# Designing a nanobody against a DUF4468 domain protein

A tryptophan is the landmark of this site. Its broad indole ring sits in a loop of the target, a DUF4468 domain-containing protein from Gammaproteobacteria. The binder is a nanobody, numbered sequentially rather than by an antibody scheme.

Target sequence: MKNIMFSLLLIVSIQGCTSADSVNYPISQSDIQPQTYTFLDLKGDKGELWKKARNHIATVYGDSKEVMRVEDESEGSLIGKGLVQWKMIDSAISPYCYSSYDIRFLAKDGRARLQLELLPGVPAGSECVAWTLPSKYGYDQVLTKFGLMAKKFETSLRGEDSIGSMNDF

Starting nanobody: QVQLAESGGGLVQPGGSLRLSCSASGGTFDFFLIGWYRQAPGKQRELVASIFVGRRITTNYADSVKGRFTISRDNVEKRVYLEMNNLKPEDTAVYYCNAYSPGGQYWGQGTQVTVSS

The predicted pose of the binder on its target:
Amino acid sequence: MKNIMFSLLLIVSIQGCTSADSVNYPISQSDIQPQTYTFLDLKGDKGELWKKARNHIATVYGDSKEVMRVEDESEGSLIGKGLVQWKMIDSAISPYCYSSYDIRFLAKDGRARLQLELLPGVPAGSECVAWTLPSKYGYDQVLTKFGLMAKKFETSLRGEDSIGSMNDF
Amino acid sequence: QVQLAESGGGLVQPGGSLRLSCSASGGTFDFFLIGWYRQAPGKQRELVASIFVGRRITTNYADSVKGRFTISRDNVEKRVYLEMNNLKPEDTAVYYCNAYSPGGQYWGQGTQVTVSS
């Protein structure tokens, strides 16, 4: 049904017990779904929105070359890869687990689309080598973080570009 | 189905030593995170030590036990140990073994440690 604010996956676990439904089991490859966020009624043309997106990434990540593989202003696209951390358990002693994800962004006049998709594999910085796919608990965290990232991305696309305010010289 | 059992508790004088053992039965020994917690009367359960087996073995200790307690794991015997040295009265508590596997989280029944003159 369409009450989903951000592609919410329903958890079917009941009775927390030591069953096959445990949130500690890895998800399957078929559980991975690209998370797509479409932003409508934006101010600006393709080029302006692309620059806002590029500036957002530069502000958040520090060195956008380590994140972005494709920066095509003429097509309005950005393609890159990121790392996302997830906890194995709800505790301060949880190991540091990481997964990679694809970032795909496309701008058009007055609108844009961001897509984030978890990738299988264990990045070099992750301690959780047996989890080439995150646990259910871990994947739920990833999806929550993707939603938060998209919300911040939208705020940047809808806000005044601080670099743009410097252009009146 | 997985059962954890602690042993090795008891009464000891300050400055003494004990070795706690946690054994697992009734399932696969596939725990990725195993720890010892303790609970003194009227207090919340707190972490004492944990061991994670990942890209490398990572151990964590509560500040109050660092340098005195050592956690270790034996995959062949399906046991986790807590070696406690230089015991103090504030170490008096029920000690619990805790383990995480893909199948869930498991607790033992606890073993009493009493440090008294």
């Amino acid at each position: 049904m369409k009450n989903i604010m951000f592609s919410l996956l329903l958890i079917v676990s009941i009775q927390g017990c030591t069953s096959a439904d445990s949130v500690n089991y890895p998800i399957s490859q078929s559980d991975i779904q690209p998370q797509t966020y479409t932003f409508l009624d934006l101010k600006g043309d393709k080029g302006e929105l692309w620059k806002k997106a590029r500036n957002h990434i530069a502000t958040v990540y520090g060195d956008s070359k380590e994140v972005m593989r494709v920066e095509d202003e003429s097509e309005g696209s950005l393609i890159g890869k990121g790392l996302v951390q997830w906890k194995m358990i709800d505790s301060a002693i949880s190991p540091y687990c990481y997964s990679s994800y694809d970032i795909r962004f496309l701008a058009k006049d007055g609108r844009a689309r961001l897509q984030l998709e978890l990738l299988p594999g264990v990045p070099a910085g992750s301690e959780c080598v047996a989890w080439t796919l995150p646990s259910k608990y871990g994947y739920d965290q990833v999806l929550t973080k993707f939603g938060l990232m998209a919300k911040k991305f939208e705020t940047s696309l809808r806000g005044e570009d601080s670099i743009g305010s410097m252009n009146d010289f | 189905q997985v059962q954890l059992a602690e042993s090795g508790g008891g009464l000891v004088q300050p400055g003494g030593s004990l070795r706690l053992s946690c054994s697992a039965s009734g399932g696969t020994f596939d725990f990725f995170l195993i720890g010892w917690y303790r609970q003194a009367p009227g207090k919340q359960r707190e972490l004492v030590a944990s061991i994670f087996v990942g890209r490398r073995i990572t151990t964590n200790y509560a500040d109050s036990v660092k340098g005195r307690f050592t956690i270790s794991r034996d995959n062949v015997e399906k046991r986790v140990y807590l070696e406690m040295n230089n015991l103090k009265p504030e170490d008096t508590a029920v000690y619990y073994c805790n383990a995480y596997s893909p199948g869930g989280q498991y607790w033992g029944q606890g073993t009493q440690v009493t440090v008294s003159s």

All structures and binding effects here are computed rather than measured, and they may be mistaken.

The site spans three loop segments of the target: Ser22 to Pro26, Met88 to Pro95, and Val122 to that tryptophan, Trp131. At the start, the binder's Phe32 and Pro102 touch Trp131, its Leu33 and Tyr100 meet Ile89, and its Phe52 and Arg55 reach Glu127. Each trial alters the template, meaning the best design so far. Substitutions always refer to the binder.

## Trial 1: L33F+Q105E

L33F+Q105E is predicted to be strongly favorable for binding. In CDR1, Leu33 lies against the target's Ile89 and Ile93, whereas the larger phenylalanine meets Met88, Ile89 and Pro95, a greasy surface suited to an aromatic ring. In CDR3, Gln105 only grazes the target's Asn24, while glutamate hydrogen-bonds to it. The pose also shifts, so the gain cannot be divided between the substitutions. Both enter the template.

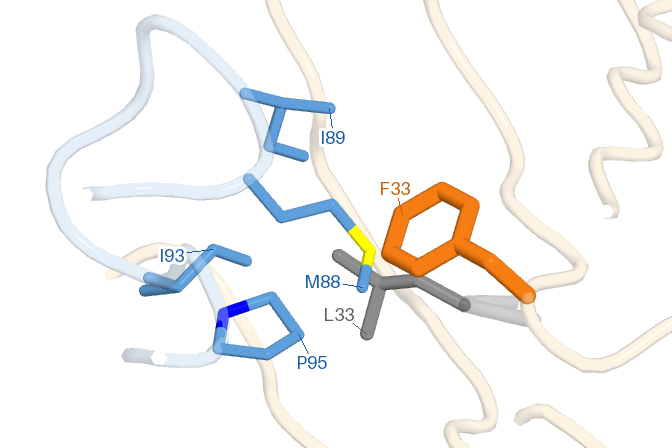
L33F beside the target's Met88, Ile89, Ile93 and Pro95, with the old side chain gray, the new one orange and target residues blue. In every panel, a dashed line is a polar contact in that particular model; the description keeps to bonds found in a majority of the models.

## Trial 2: F32Y+R56N+P102K

Carrying F32Y+R56N+P102K, the binder is predicted to bind far worse than the template. Phe32 and Pro102 both rest against the target's Ala130 and Trp131. In a shifted pose, their replacements keep Trp131 but lose Ala130, and Lys102 trades Pro26 for Tyr25. Asn56 gains a backbone hydrogen bond to Glu127, which Arg56 hardly reaches. A flexible, charged lysine may fill this nonpolar corner poorly, though its effect is not isolated. The template stays.

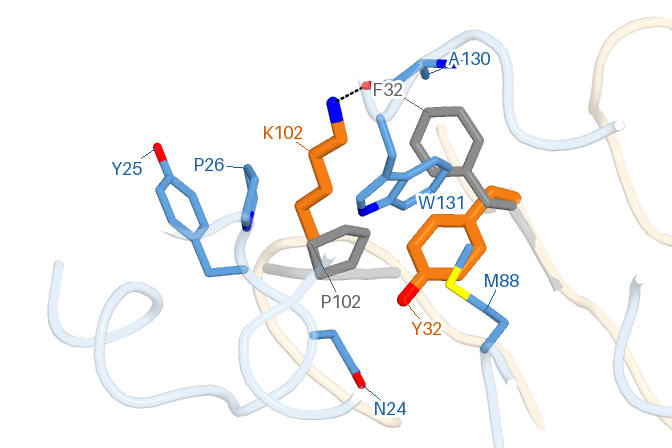
P102K and F32Y near the target's Tyr25, Pro26, Ala130 and Trp131, with the old binder laid onto the new pose.

## Trial 3: S50R+F52Y+G104N

For S50R+F52Y+G104N, the prediction is sharply reduced binding, in a different pose. Ser50 only brushes the target's Ile93, while Arg50 forms a salt bridge with Asp21. Phe52 in CDR2 contacts Met88, Pro95, Glu127 and Cys128; tyrosine keeps Met88 but moves to Trp131 and hydrogen-bonds to Asn24. Asn104 loses glycine's faint touch on Tyr25. The new polar bonds apparently cannot repay the loss of the old fit, and the variant is dropped.

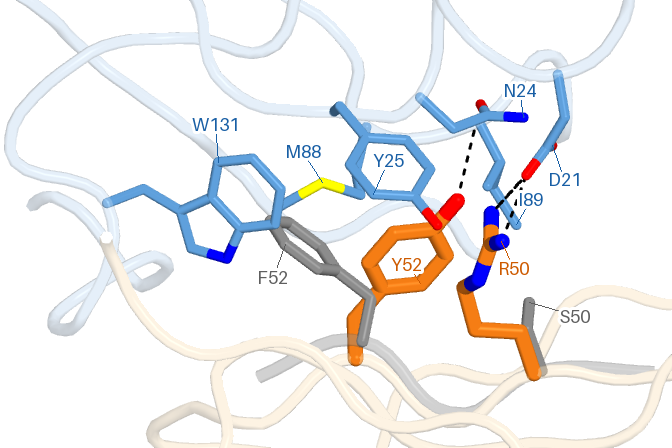
F52Y and S50R near the target's Asp21, Asn24, Met88 and Trp131, with the old binder laid onto the new pose.

## Trial 4: F32L+G54P+Y100K

F32L+G54P+Y100K is computed to be highly unfavorable. The variant has no reliable placement, so only the old contacts can guide us. Phe32 and Tyr100 both meet the target's Trp131, and Tyr100 also covers Asn24 and Met88. Removing both rings, adding a charge and stiffening the backbone at 54 could each do harm. None is kept.

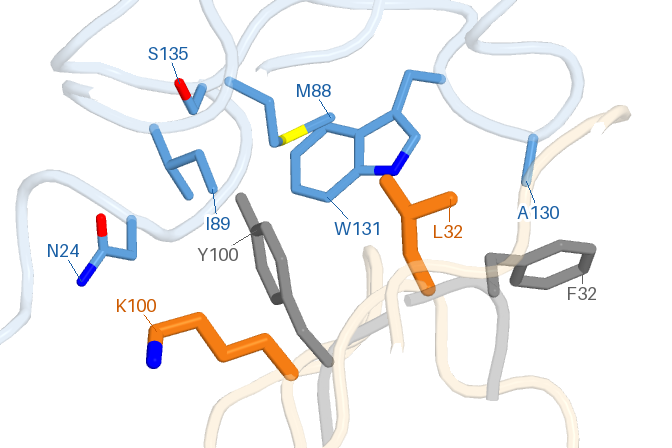
Y100K and F32L with the target's Asn24, Met88, Ile89, Ala130 and Trp131.

## Trial 5: G54H

With G54H alone, the binder is expected to bind far worse than the template. Gly54 in CDR2 just skims the target's Glu127 and Val129, yet with histidine no dependable complex emerges. Glycine may leave necessary room, or allow a backbone turn that other residues resist. It stays.

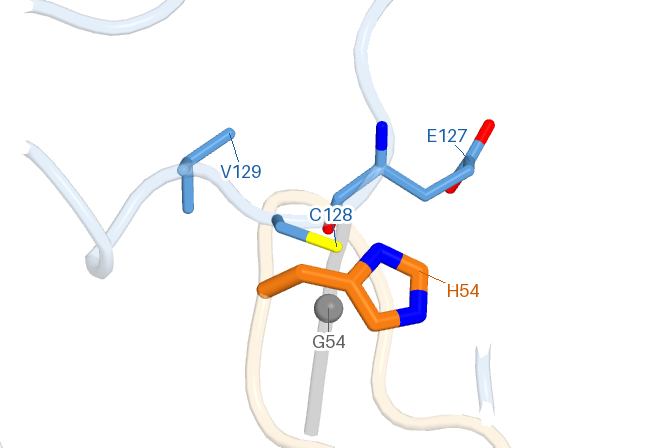
G54H beside the target's Glu127, Cys128 and Val129.

## Trial 6: S101L+G103L

The predicted effect of S101L+G103L is reduced binding. Ser101 and Gly103 only graze the target's Trp131 and Tyr25, respectively, and the leucines add no firm contact. Between them, Pro102 loses Ala130 and Trp131, suggesting that the added bulk displaces the tip of CDR3. The template is unchanged.

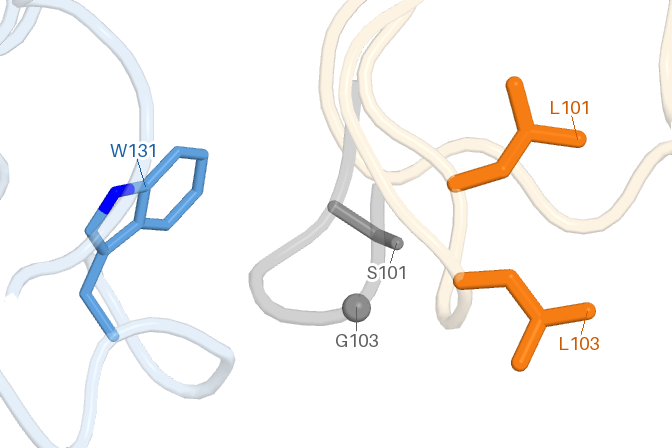
G103L and S101L near the target's Trp131.

## Trial 7: G104S

G104S is predicted to be favorable. Glycine and serine alike make only marginal contact with the target's Tyr25, so the contacts do not explain the gain. Serine might steady CDR3, but that is conjecture. It joins the template.

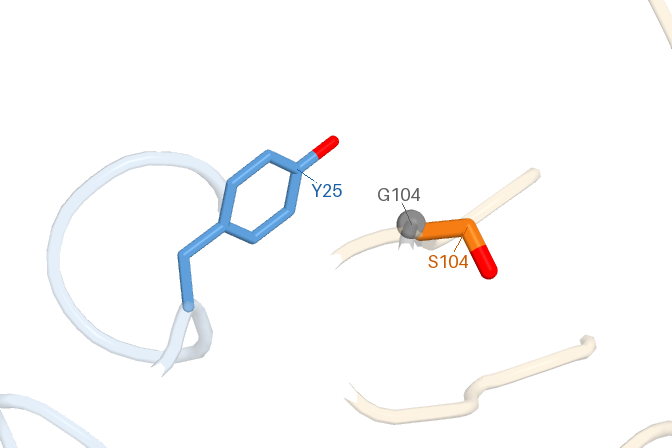
G104S beside the target's Tyr25.

## Trial 8: F33L+Y100H+S101D

Carrying F33L+Y100H+S101D, the binder is modelled as much weaker than the template, with no trustworthy pose. Phe33 and Tyr100 both cover the target's Met88 and Ile89, while Ser101 lies at the edge of Trp131. Smaller side chains and a new negative charge plausibly suit this hydrophobic patch poorly. All three are discarded.

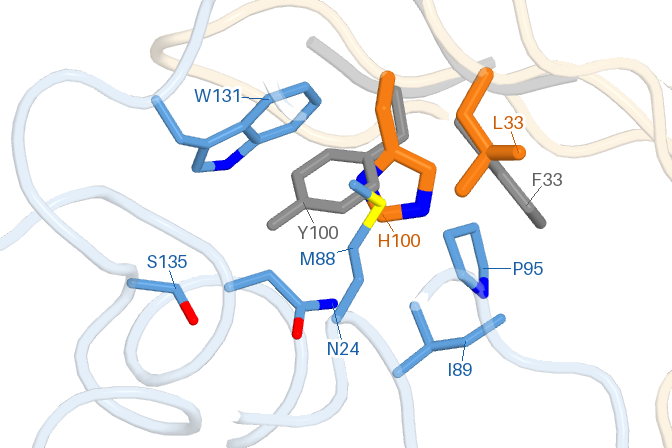
Y100H and F33L near the target's Asn24, Met88, Ile89, Pro95 and Trp131, with the variant laid onto the earlier design's pose.

## Trial 9: F52W

For F52W, the prediction is essentially unchanged binding. Tryptophan keeps phenylalanine's contacts, reaches the target's Trp131 and hydrogen-bonds to the backbone of Glu127. However, the binder's Phe33 loses Pro95, and its Tyr100 loses a hydrogen bond to the backbone of Asn24. Gains and losses may cancel, and the template keeps Phe52.

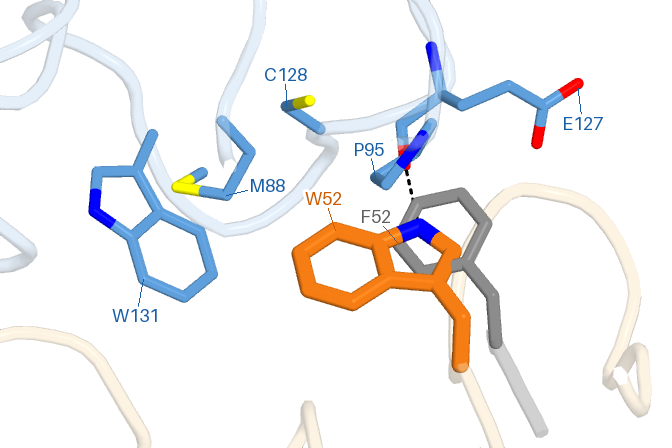
F52W among the target's Met88, Pro95, Glu127, Cys128 and Trp131.

## Trial 10: R55F+Y100F

R55F+Y100F is computed to have little effect. Arg55 hydrogen-bonds to the target's backbone at Pro123, Ala124 and Ser126, whereas phenylalanine merely leans on Val129. Phe100 loses tyrosine's hydrogen bond but retains its packing with Asn24, Met88, Ile89 and Trp131. Either these bonds contribute little, or one substitution offsets the other. The pair is not adopted.

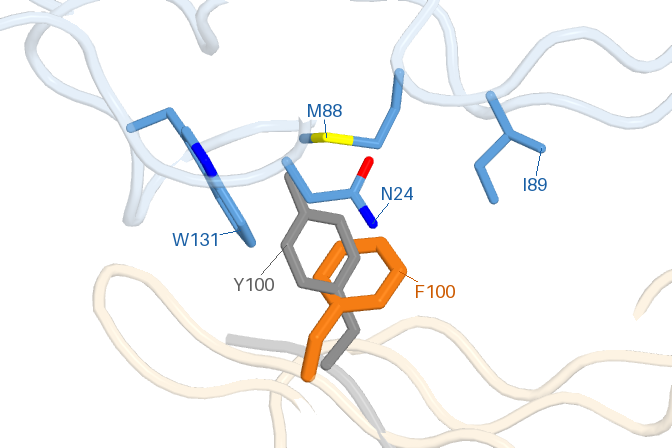
Y100F among the target's Asn24, Met88, Ile89 and Trp131, with the old binder laid onto the new pose.

## Trial 11: F32H+F52W+Y100F

With F32H+F52W+Y100F, the binder is predicted to bind better than the template. His32 preserves phenylalanine's contacts with the target's Ala130 and Trp131. Trp52 again adds Trp131 and the bond to Glu127, and Phe100 retains tyrosine's packing. The binder's Glu105 also gains hydrogen bonds with Ser22 and Tyr25.

F52W was neutral alone, as was Y100F alongside R55F. The gain could therefore come from His32 or from the combination. All three enter the template.

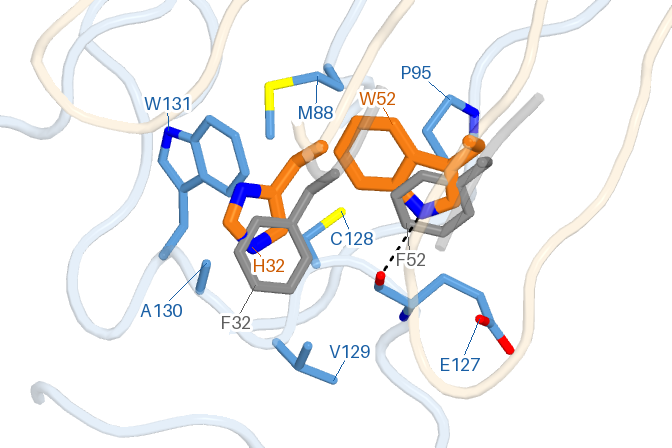
F52W and F32H near the target's Met88, Pro95, Glu127, Cys128, Ala130 and Trp131.

## Trial 12: G54L

The prediction for G54L is a large loss of binding. Unlike glycine, leucine presses against the target's Pro95, Glu127, Cys128 and Trp131, and the binder's Arg56 gains a salt bridge with Glu127. Yet the binder's Phe33 and framework Leu47 both lose Ile89. As with histidine, a side chain here seems to disturb the wider fit, whatever it gains locally. Gly54 remains.

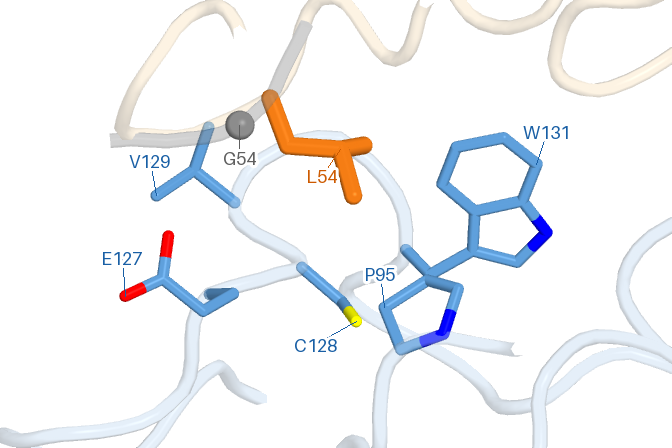
G54L against the target's Pro95, Glu127, Cys128 and Trp131.

## Trial 13: G103Y+E105H

G103Y+E105H is predicted to be roughly neutral. Tyr103 settles against the target's Tyr25 and Pro26, which glycine only skirts. His105 keeps a hydrogen bond to Asn24 and adds one to the backbone of Asp21, but gives up glutamate's bonds with Ser22 and Tyr25. This looks like an even exchange, and the template stands.

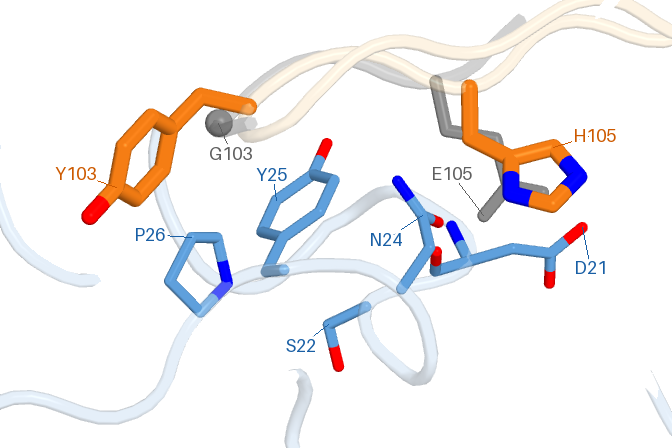
E105H and G103Y beside the target's Asp21, Ser22, Asn24, Tyr25 and Pro26.

## Trial 14: H32V+P102Y

Carrying H32V+P102Y, the binder is expected to bind worse than the template. The shorter Val32 keeps the target's Trp131 but loses Ala130. Tyr102 has the same partners as proline, Pro26, Ala130 and Trp131, but lacks its backbone rigidity. Either change could be responsible, and neither is kept.

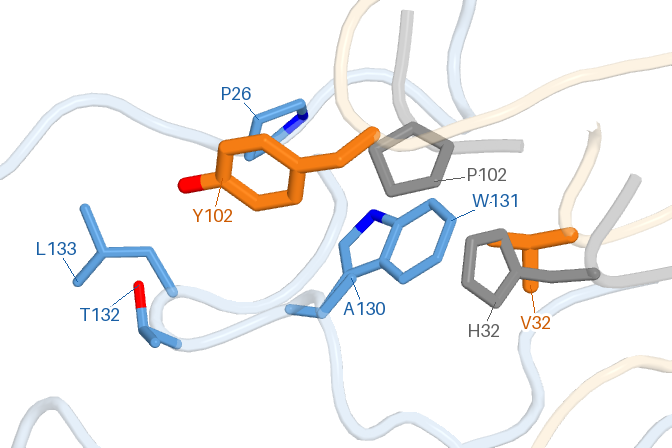
P102Y and H32V near the target's Pro26, Ala130 and Trp131.

## Trial 15: F33L

The reversion F33L is predicted to reduce binding. Phenylalanine sits firmly against the target's Ile89, which leucine scarcely reaches, and the binder's Trp52 loses its packing with Glu127. This single substitution supports a contribution from Phe33 itself, probably because its ring fills the space better. Phe33 is retained.

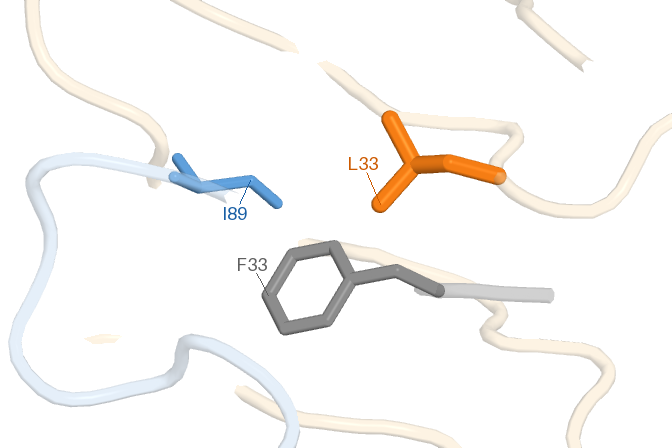
F33L beside the target's Ile89.

## The final design

The best design comes from trial 11 and carries F32H+L33F+F52W+Y100F+G104S+Q105E. It is predicted to bind far better than the starting nanobody, with a confidently modelled interface.

Final sequence: QVQLAESGGGLVQPGGSLRLSCSASGGTFDFHFIGWYRQAPGKQRELVASIWVGRRITTNYADSVKGRFTISRDNVEKRVYLEMNNLKPEDTAVYYCNAFSPGSEYWGQGTQVTVSS

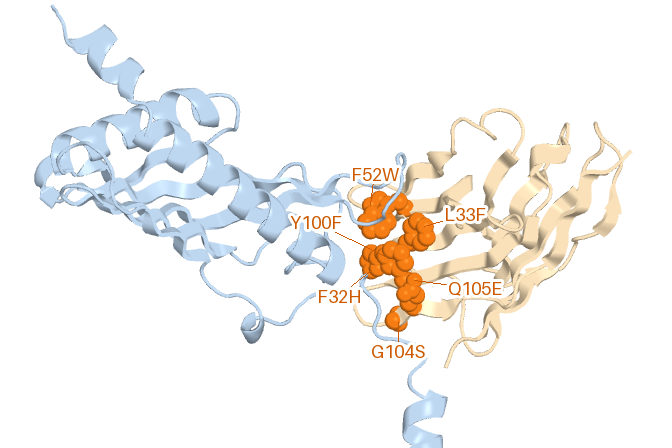
The final complex, with the target pale blue, the binder pale orange and side chains that differ from the start as orange spheres.

## What this target wants

The predictions favor rings around the target's Trp131, Met88 and Ile89. On the binder, that means phenylalanine at 33, tryptophan or phenylalanine at 52, and phenylalanine or tyrosine at 100. Histidine or phenylalanine at 32 joins Pro102 against Ala130 and Trp131, while framework Leu47 covers Ile89 and Ile93.

At the polar edges, the favored design uses Glu105 to hydrogen-bond with the target's Ser22 and Asn24, and keeps a small serine at 104. Its Arg55 binds the backbone of the target's Pro123 and Ser126, though it may be replaceable.

Above all, the predictions argue against replacing Gly54 or shrinking Phe33. Charged residues at 50 or 100 to 102, and leucines flanking Pro102, also fare poorly, though only ever tested in combinations. Extra contacts are no sure gain when they come at the expense of the existing hydrophobic fit.